The starting design was an antibody Fv, a heavy and a light variable domain, and the modelling could not settle on how it sat against its target, an Amphi-Trp domain-containing protein from Nibricoccus aquaticus. No affinities were measured here; every structure and outcome is a prediction.

Target: MASNRTLLAALSEQLEPKGTFVLGGESIILLGQKKLKVGERYPITFEGAVYELEITAIETTRFSVRYKNEEITRPIVITKSGK

Starting Fv: VH: QVQLVQSGAEVKKPGSSVKVSCKASGGSIRNLAISWVRQAPGQGLEWMGWIDPKYGVTNYAQKFQGRVIITADESSNTAYMELNSLKSEDTAVYYCAKLRKERVGYSKYNVRLIIDIWGQGTMVTVSS VL: DIVLTQTPLSLPVSLGDQASISCRSSQSLLASDGNSWLHWYLQKPGQSPKLLIYKASNRASGVPDRFSGSGSGTDFTLKISRVEAEDLGVYFCSQSYQLPTQTFGAGTKLELK

This is the structural model for those sequences.
């Protein structure tokens, strides 16, 4: 529990959400240059291995990712005002 | 400087298990990624797996998946490699080794591992 | 999986000879930063292996300059300009490009004629 959660926290810190949008009725998150929907996996290289995080939720101001039995929610920070 | 000292030689029967210890000095095992490599008599080096104790992450070579368990204990500053269901072809010297982490370019997160400092080796003989 | 093929498997030499050992990878080891993640180790008789060259061409601390590594991508060479008695042993190439693996070539035994 603790080591998987510690790893997930470290992995999720690498994620750079650039925004969200809706396409064809589905929420899409832009992570770096990749567009991902719920259920899709994002590969991350960390400390000599490759991990895949599953997108489990996409909301206007936050998103969630999962690794094994652990899930974490991260904010989506928009540099312009939230208007 | 980090040093790795391994447990003594062992003689085992087929079907049994062995657990080799690798005690670190000059640094905390929590901050040391440790690789395990074996060498059958007169033969080459064969990577078995590695552990990163800080994150509790293990990675095993496909050949050993299901038979090898690599662990670390912070309180004793010791890494362990356990190999189960021993066969005569498992007769070898077993090494632990410290991994040096190096970045690819200037990336904060894209790291590769280089085997750096080796323990003295532990001879494990499997015979009936 | 990446396979490393070393040639020759045995290299008989006289002291003072120049020696050359090849390692060929089944896949490119060239990373995005221009480094190839191929390493060389020397195991002297009765000893643990020791790191000799890392990332194809970088000598590890304390390694004499008579050792040089070269190559990129799939083809790599270790050269010893003048073999000394302390250089005898088995040389292994190793890759750490294909995460999370670390694999070795079969070894090249440098031995006296």
């Amino acid at each position: 529990m603790a080591s998987n959660r510690t790893l997930l926290a470290a992995l999720s810190e690498q994620l750079e959400p650039k925004g969200t949008f809706v396409l064809g009725g589905e929420s899409i998150i832009l992570l770096g240059q990749k567009k991902l929907k719920v259920g899709e996996r994002y590969p991350i290289t960390f400390e000599g291995a490759v991990y895949e995080l599953e997108i489990t939720a996409i909301e206007t101001t936050r998103f969630s990712v999962r690794y094994k039995n652990e899930e974490i929610t991260r904010p989506i920070v928009i540099t312009k005002s939230g208007k | 400087q980090v040093q790795l000292v391994q447990s003594g030689a062992e003689v085992k029967k087929p079907g049994s298990s062995v657990k080799v210890s690798c005690k670190a000095s000059g640094g905390s095992i929590r901050n040391l990624a440790i690789s395990w490599v074996r060498q059958a008599p007169g033969q080459g080096l064969e990577w078995m797996g590695w552990i990163d104790p800080k994150y509790g992450v293990t990675n095993y070579a496909q050949k050993f998946q299901g038979r090898v368990i690599i662990t670390a204990d912070e309180s004793s500053n010791t890494a362990y490699m356990e190999l189960n269901s021993l066969k005569s072809e498992d007769t070898a010297v077993y090494y632990c080794a410290k991994l040096r982490k190096e970045r690819v370019g200037y990336s904060k997160y894209n790291v590769r591992l280089i085997i750096d400092i080796w323990g003295q080796g532990t001879m494990v003989t499997v015979s009936s | 999986d990446i396979v490393l093929t070393q040639t020759p498997l045995s290299l008989p030499v006289s002291l003072g000879d120049q020696a050359s050992i090849s390692c060929r990878s089944s896949q490119s080891l060239l990373a995005s930063d221009g480094n190839s993640w191929l390493h060389w180790y020397l195991q002297k008789p009765g000893q643990s292996p020791k790191l000799l060259i890392y990332k194809a061409s970088n000598r590890a601390s304390g390694v004499p300059d008579r050792f040089s590594g070269s190559g990129s991508g799939t083809d790599f060479t270790l050269k010893i300009s003048r073999v000394e008695a302390e250089d005898l042993g088995v040389y292994f190439c190793s890759q750490s490009y294909q995460l999370p693996t670390q694999t070795f070539g079969a070894g090249t035994k440098l031995e006296l004629k």

Residues are numbered sequentially along each chain, without an antibody numbering scheme. Each variant was built on and compared with the template, the best design up to that point, initially the starting Fv.

## Heavy N110Q

The first variant lengthened an amide in CDR-H3 with heavy N110Q. Without a reliable pose, the asparagine had no known partner. Computed binding stayed about level, and the template was unchanged. The glutamine found no lasting hold on the target.

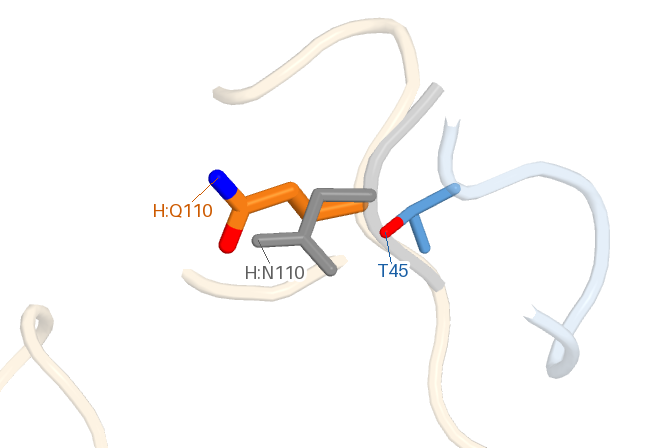
Heavy N110Q near target T45, with the old side chain gray, the new one orange and target residues blue. Throughout, dashed lines are the polar contacts of just the one model drawn; the description keeps to bonds found in a majority of the models.

## Heavy Y55L

Heavy Y55L exchanged a CDR-H2 aromatic ring, its contacts still undefined, for a smaller aliphatic group. This was predicted to be harmful and was dropped. The pose remained uncertain, so no contact could explain why.

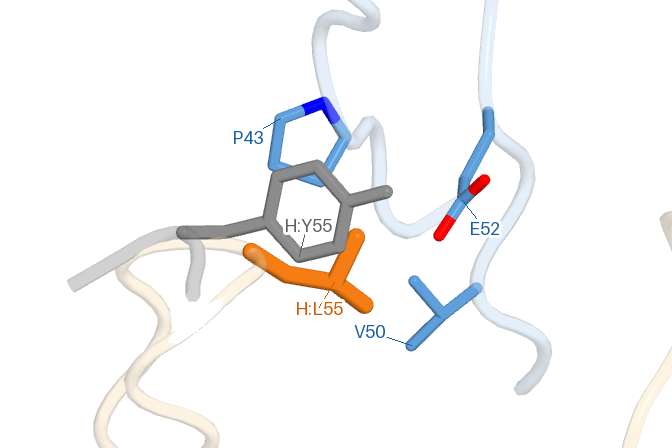
Heavy Y55L with target P43, V50 and E52, the old binder overlaid on the new pose.

## Light L99F

In CDR-L3, light L99F put a ring in place of a leucine with no assignable contacts. Computed binding went down, and leucine stayed. This variant also lacked a dependable pose to interpret.

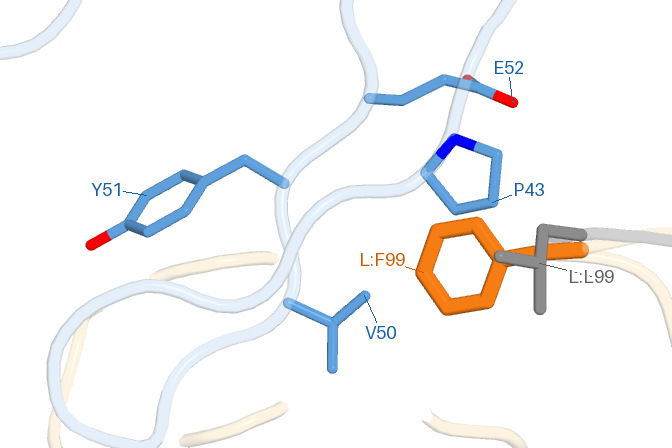
Light L99F with target P43, V50, Y51 and E52, the old binder overlaid on the new pose.

## Heavy Y109F and R112E

Heavy Y109F removed a hydroxyl and heavy R112E reversed a charge, both at CDR-H3 positions with unknown partners. The pair was predicted to destabilize the complex and was set aside. No clear pose emerged, and neither mutation could be singled out.

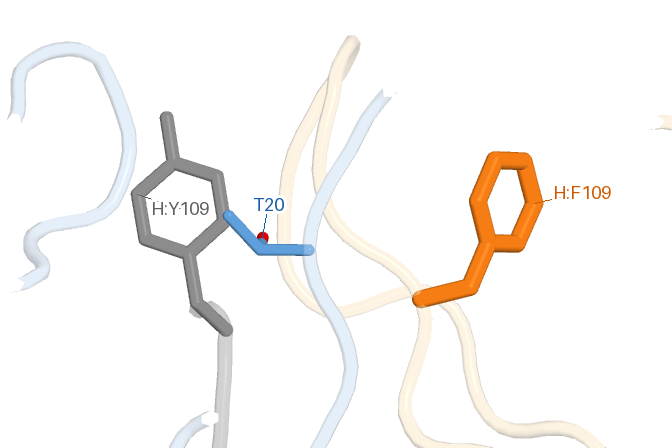
Heavy Y109F with target T20, the old binder overlaid on the new pose.

## Heavy N59S

Heavy N59S shortened a polar CDR-H2 residue that could not be placed against the target. The modelled interface deteriorated, so asparagine was kept. With the pose still unresolved, the cause was unclear.

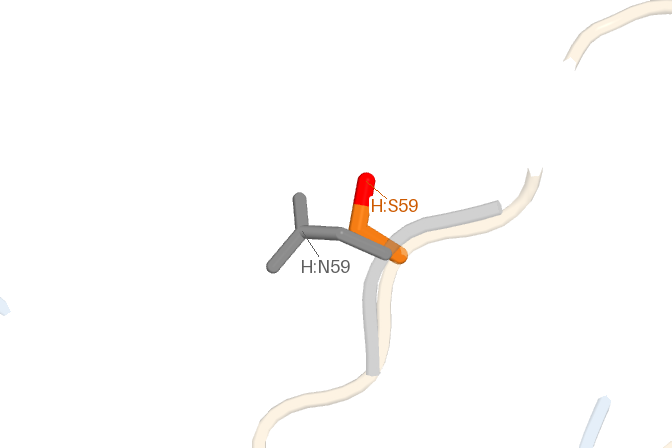
Heavy N59S, the old binder overlaid on the new pose, with no target residue close enough to draw.

## Heavy D52N

Heavy D52N turned a CDR-H2 carboxylate, likewise without established contacts, into a neutral amide. Computed binding went up sharply, and this variant became the template.

The Fv now had a defined pose, with heavy N52 hydrogen bonding to target E47, in a short loop between two strands. An aspartate there would probably repel the glutamate, whereas asparagine, nearly the same shape, can donate a hydrogen bond to it.

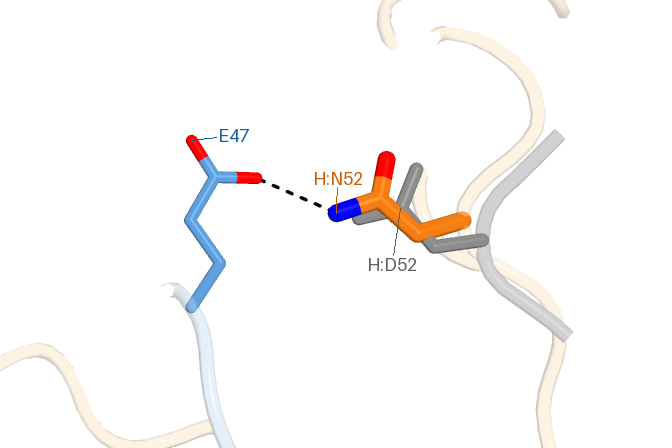
Heavy D52N beside target E47.

## Heavy Y55W and light L99F

This variant enlarged two residues with heavy Y55W and light L99F. The tyrosine had rested on target T6 and L7, in a helix, and on F46; the leucine had covered target G48, A49 and V50.

The pair was predicted to destabilize the complex severely and was discarded. The defined pose disappeared. Crowding was plausible, but either ring could have been responsible.

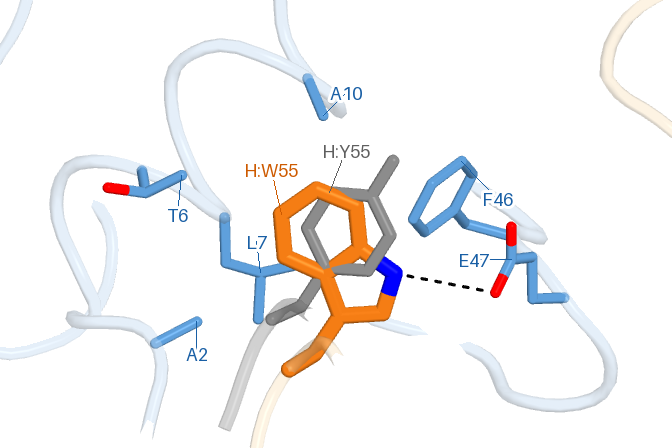
Heavy Y55W with target T6, L7, A10, F46 and E47.

## Heavy L113R

Heavy L113R placed a positive charge in CDR-H3, where leucine had lain against target E47 and G48. Computed binding went down, and the template held.

The arginine did form a salt bridge with target E47. However, heavy K101 lost its packing on that glutamate, and heavy W50 shifted onto it from target G48 and A49. The new ion pair apparently did not repay the disturbed packing.

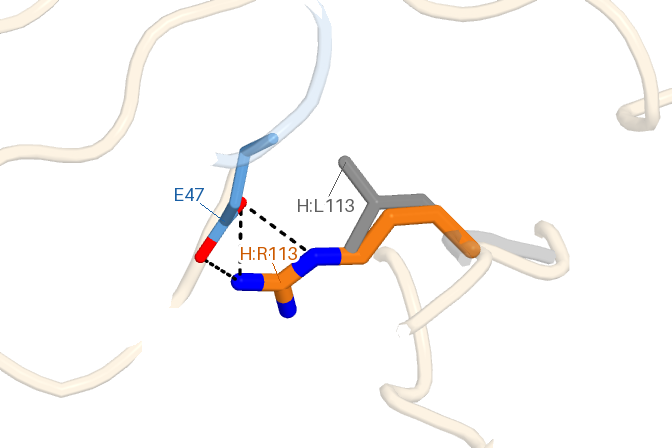
Heavy L113R with target E47, the old binder overlaid on the new pose.

## Heavy K101R and light L30V

Heavy K101R changed a CDR-H3 lysine that packed against target E47 and formed a salt bridge with it. Light L30V trimmed a CDR-L1 residue with no persistent target contact. Together they were predicted to stabilize the complex, and both entered the template.

The arginine kept the packing and the salt bridge, while the valine still had no steady partner. A guanidinium group may grip the carboxylate better, but neither mutation was tested alone.

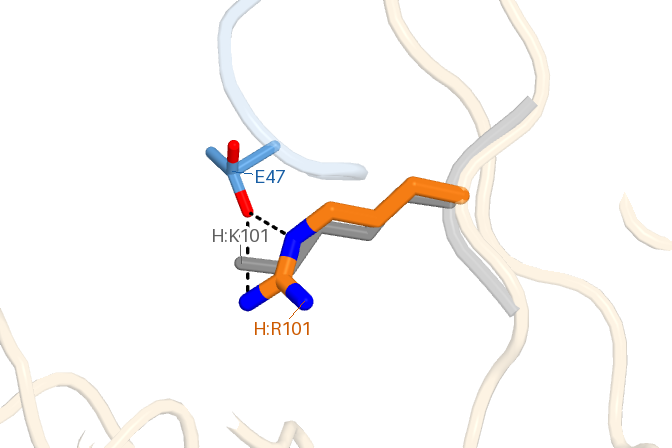
Heavy K101R beside target E47.

## Light L99I

Light L99I moved the branch point of the side chain lying over target G48, A49 and V50. It was predicted to be harmless but offered no gain, so leucine remained. Isoleucine covered the same residues, suggesting that this nonpolar patch accepts either shape.

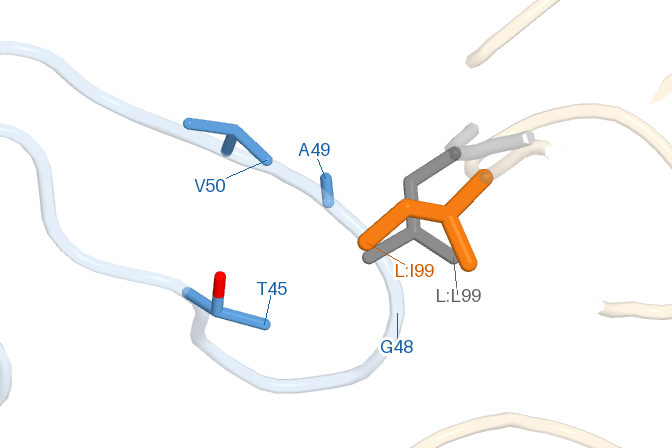
Light L99I with target T45, G48, A49 and V50.

## Heavy V111Q

Heavy V111Q introduced a longer, polar side chain at a CDR-H3 position whose backbone hydrogen bonded to that of target G48. The modelled interface deteriorated badly, and valine was retained.

The backbone bond survived, the glutamine packed on target E47, and heavy V57 reached target Y51. These contacts did not explain the loss, though burying an unsatisfied amide might have been costly.

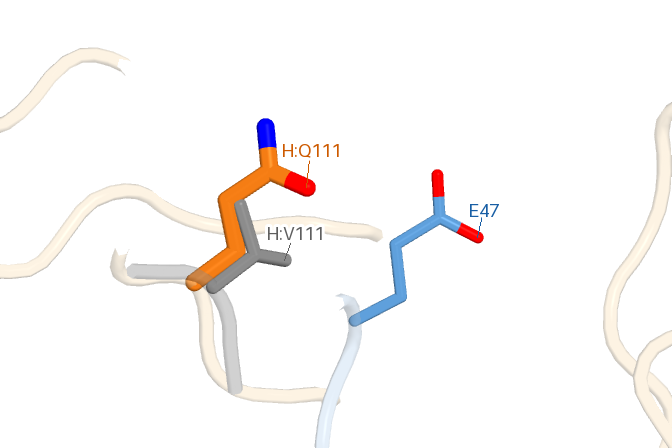
Heavy V111Q beside target E47.

## Heavy A33I

In CDR-H1, heavy A33I added bulk to an alanine that had no regular contact with the target. The modelled interface improved, and the mutation joined the template.

The isoleucine only grazed target E47, and heavy V111 lost its backbone bond to target G48. The contacts therefore gave little explanation; perhaps the larger side chain filled space and supported the neighbouring loops.

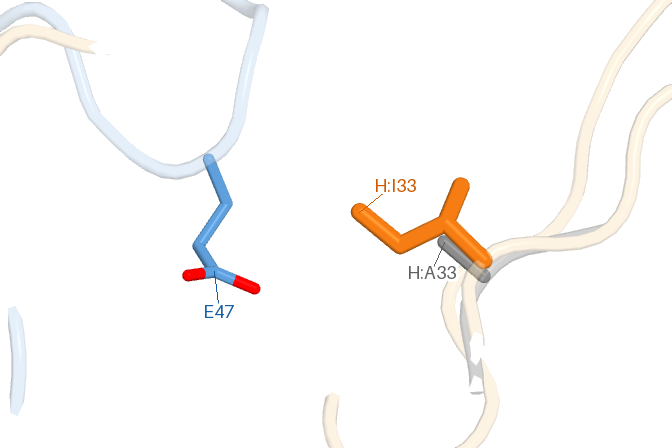
Heavy A33I beside target E47.

## Heavy L113E

Heavy L113E put an acid in place of the leucine against target E47 and G48. Computed binding went down steeply, and the variant was rejected. It no longer had a reliable pose. Repulsion from target E47 was a likely contributor, and since arginine had also fared poorly, the position seemed to prefer nonpolar packing to either charge.

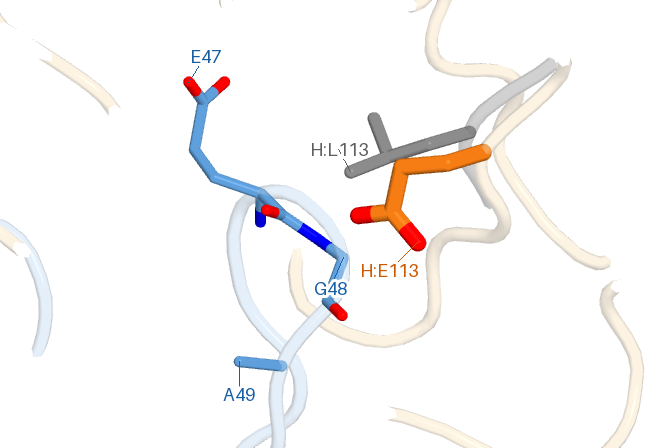
Heavy L113E with target E47, G48 and A49, the variant overlaid on the earlier pose.

## Heavy Y109A

Heavy Y109A removed the CDR-H3 ring that leaned on Q14, in a target helix. Computed binding hardly moved, and the template kept its tyrosine. Alanine still touched target Q14, so the ring appeared to contribute little.

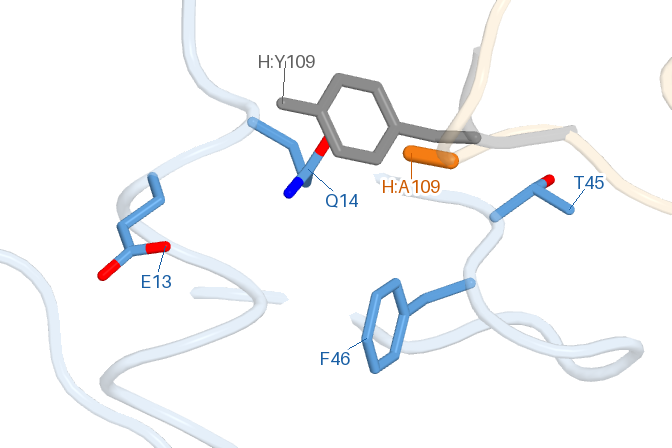
Heavy Y109A with target E13, Q14, T45 and F46.

## Heavy L113M and light L99K

Heavy L113M replaced the leucine on target E47 and G48, while light L99K replaced the one on target G48, A49 and V50. The combination was predicted to be very harmful, and both leucines stayed.

Methionine preserved its position's contacts. Lysine left target A49 but reached and hydrogen bonded to target T45. Meanwhile heavy Y55 and V111 came off target E47, and heavy N110 off target T45. A charge on the nonpolar patch may have displaced the interface, although the methionine could not be cleared.

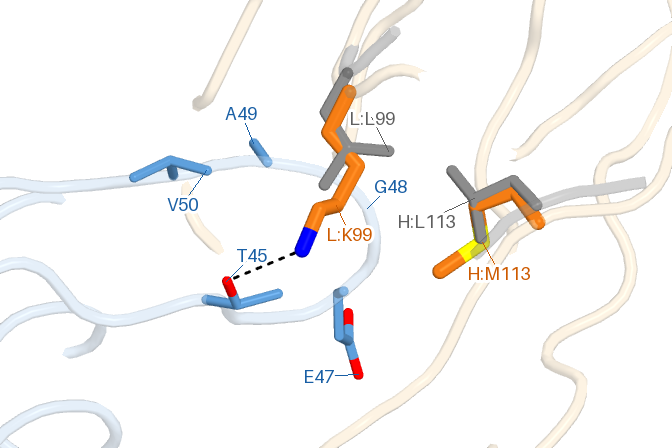
Light L99K and heavy L113M with target T45, E47, G48, A49 and V50.

## Heavy N110K and light P100T

Heavy N110K changed the asparagine resting on target T45, and light P100T changed the CDR-L3 proline against target A49. Computed binding went down by a wide margin, so neither was adopted.

The lysine had no stable contact. The threonine stayed on target A49 and gained a backbone hydrogen bond with target G48, but heavy W50 lost target G48, heavy Y55 lost target E47, and light L99 lost target A49. Proline may have held the loop in shape, though the two effects could not be separated.

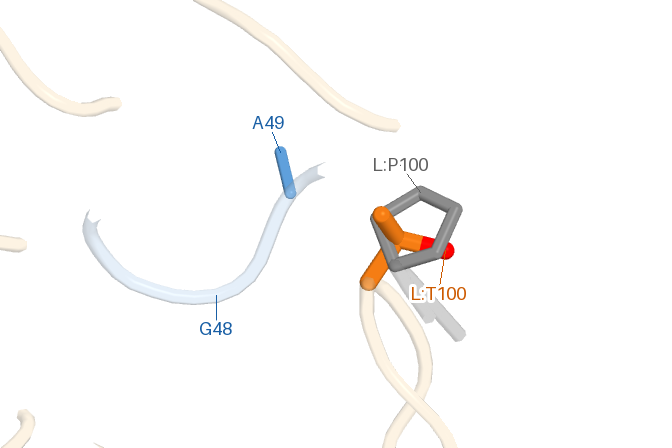
Light P100T with target G48 and A49.

## Heavy N52Y and N110H

Heavy N52Y and N110H swapped two amides for rings. The first asparagine had hydrogen bonded to target E47, and the second had touched target T45. The modelled interface deteriorated greatly, leaving the template as it was.

Histidine kept the contact with target T45, but tyrosine merely packed on target E47, without the hydrogen bond. Heavy Y55 and L113 lost that glutamate, and heavy W50 lost target G48. The bulky tyrosine was a plausible cause, though it was not tested alone.

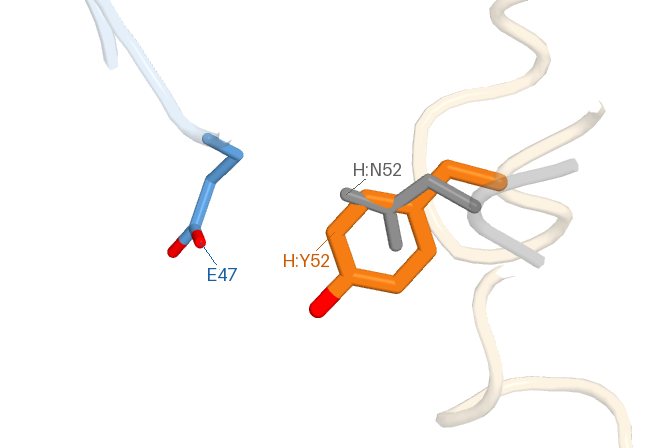
Heavy N52Y beside target E47.

## Heavy Y109W

Heavy Y109W enlarged the ring on target Q14. The effect on computed binding was negligible, and tyrosine remained. Tryptophan held the same contact, while heavy N110 slipped off target T45. Together with the alanine result, this suggested that size mattered little here.

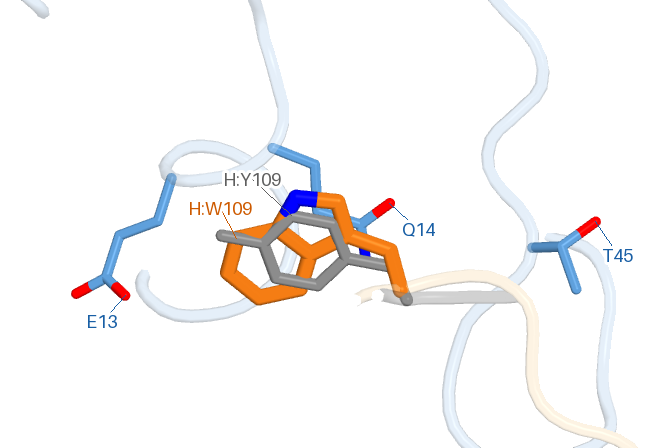
Heavy Y109W with target E13, Q14 and T45.

## What the target wants

The best design carried heavy A33I, D52N and K101R with light L30V. Its computed binding was far above that of the starting Fv, although its interface was modelled with only moderate confidence.

Final Fv: VH: QVQLVQSGAEVKKPGSSVKVSCKASGGSIRNLIISWVRQAPGQGLEWMGWINPKYGVTNYAQKFQGRVIITADESSNTAYMELNSLKSEDTAVYYCAKLRRERVGYSKYNVRLIIDIWGQGTMVTVSS VL: DIVLTQTPLSLPVSLGDQASISCRSSQSLVASDGNSWLHWYLQKPGQSPKLLIYKASNRASGVPDRFSGSGSGTDFTLKISRVEAEDLGVYFCSQSYQLPTQTFGAGTKLELK

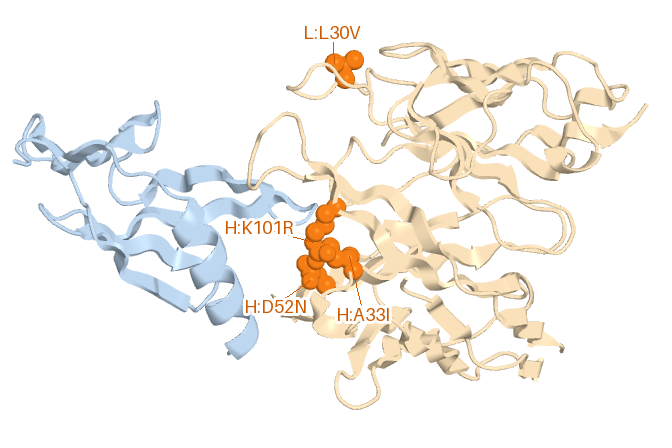
The final complex, with the target pale blue, the binder pale orange and side chains that differ from the start as orange spheres.

The predictions favored a binder that enclosed the loop at target E47 and G48. The glutamate was best served by a small neutral hydrogen-bond donor at heavy N52 and a salt bridge from heavy R101, with nonpolar side chains around it at heavy V111, L113 and, more loosely, I33.

Beside it, heavy W50 covered target G48 and A49, light P100 met target A49, and leucine or isoleucine at light 99 suited target G48 through V50. The ring of heavy Y55 spanned target T6, L7, A10, F46 and E47. Heavy N110 rested on target T45, while heavy 109 tolerated small and large side chains.

The predictions argued against acids facing target E47, either charge at heavy 113, and glutamine at heavy 111. Less certainly, since the evidence came mostly from paired mutations, they disfavored larger rings at heavy 52 and 55, a ring or charge at light 99, and the loss of light P100. A new salt bridge or hydrogen bond did not help computed binding when the surrounding packing was lost.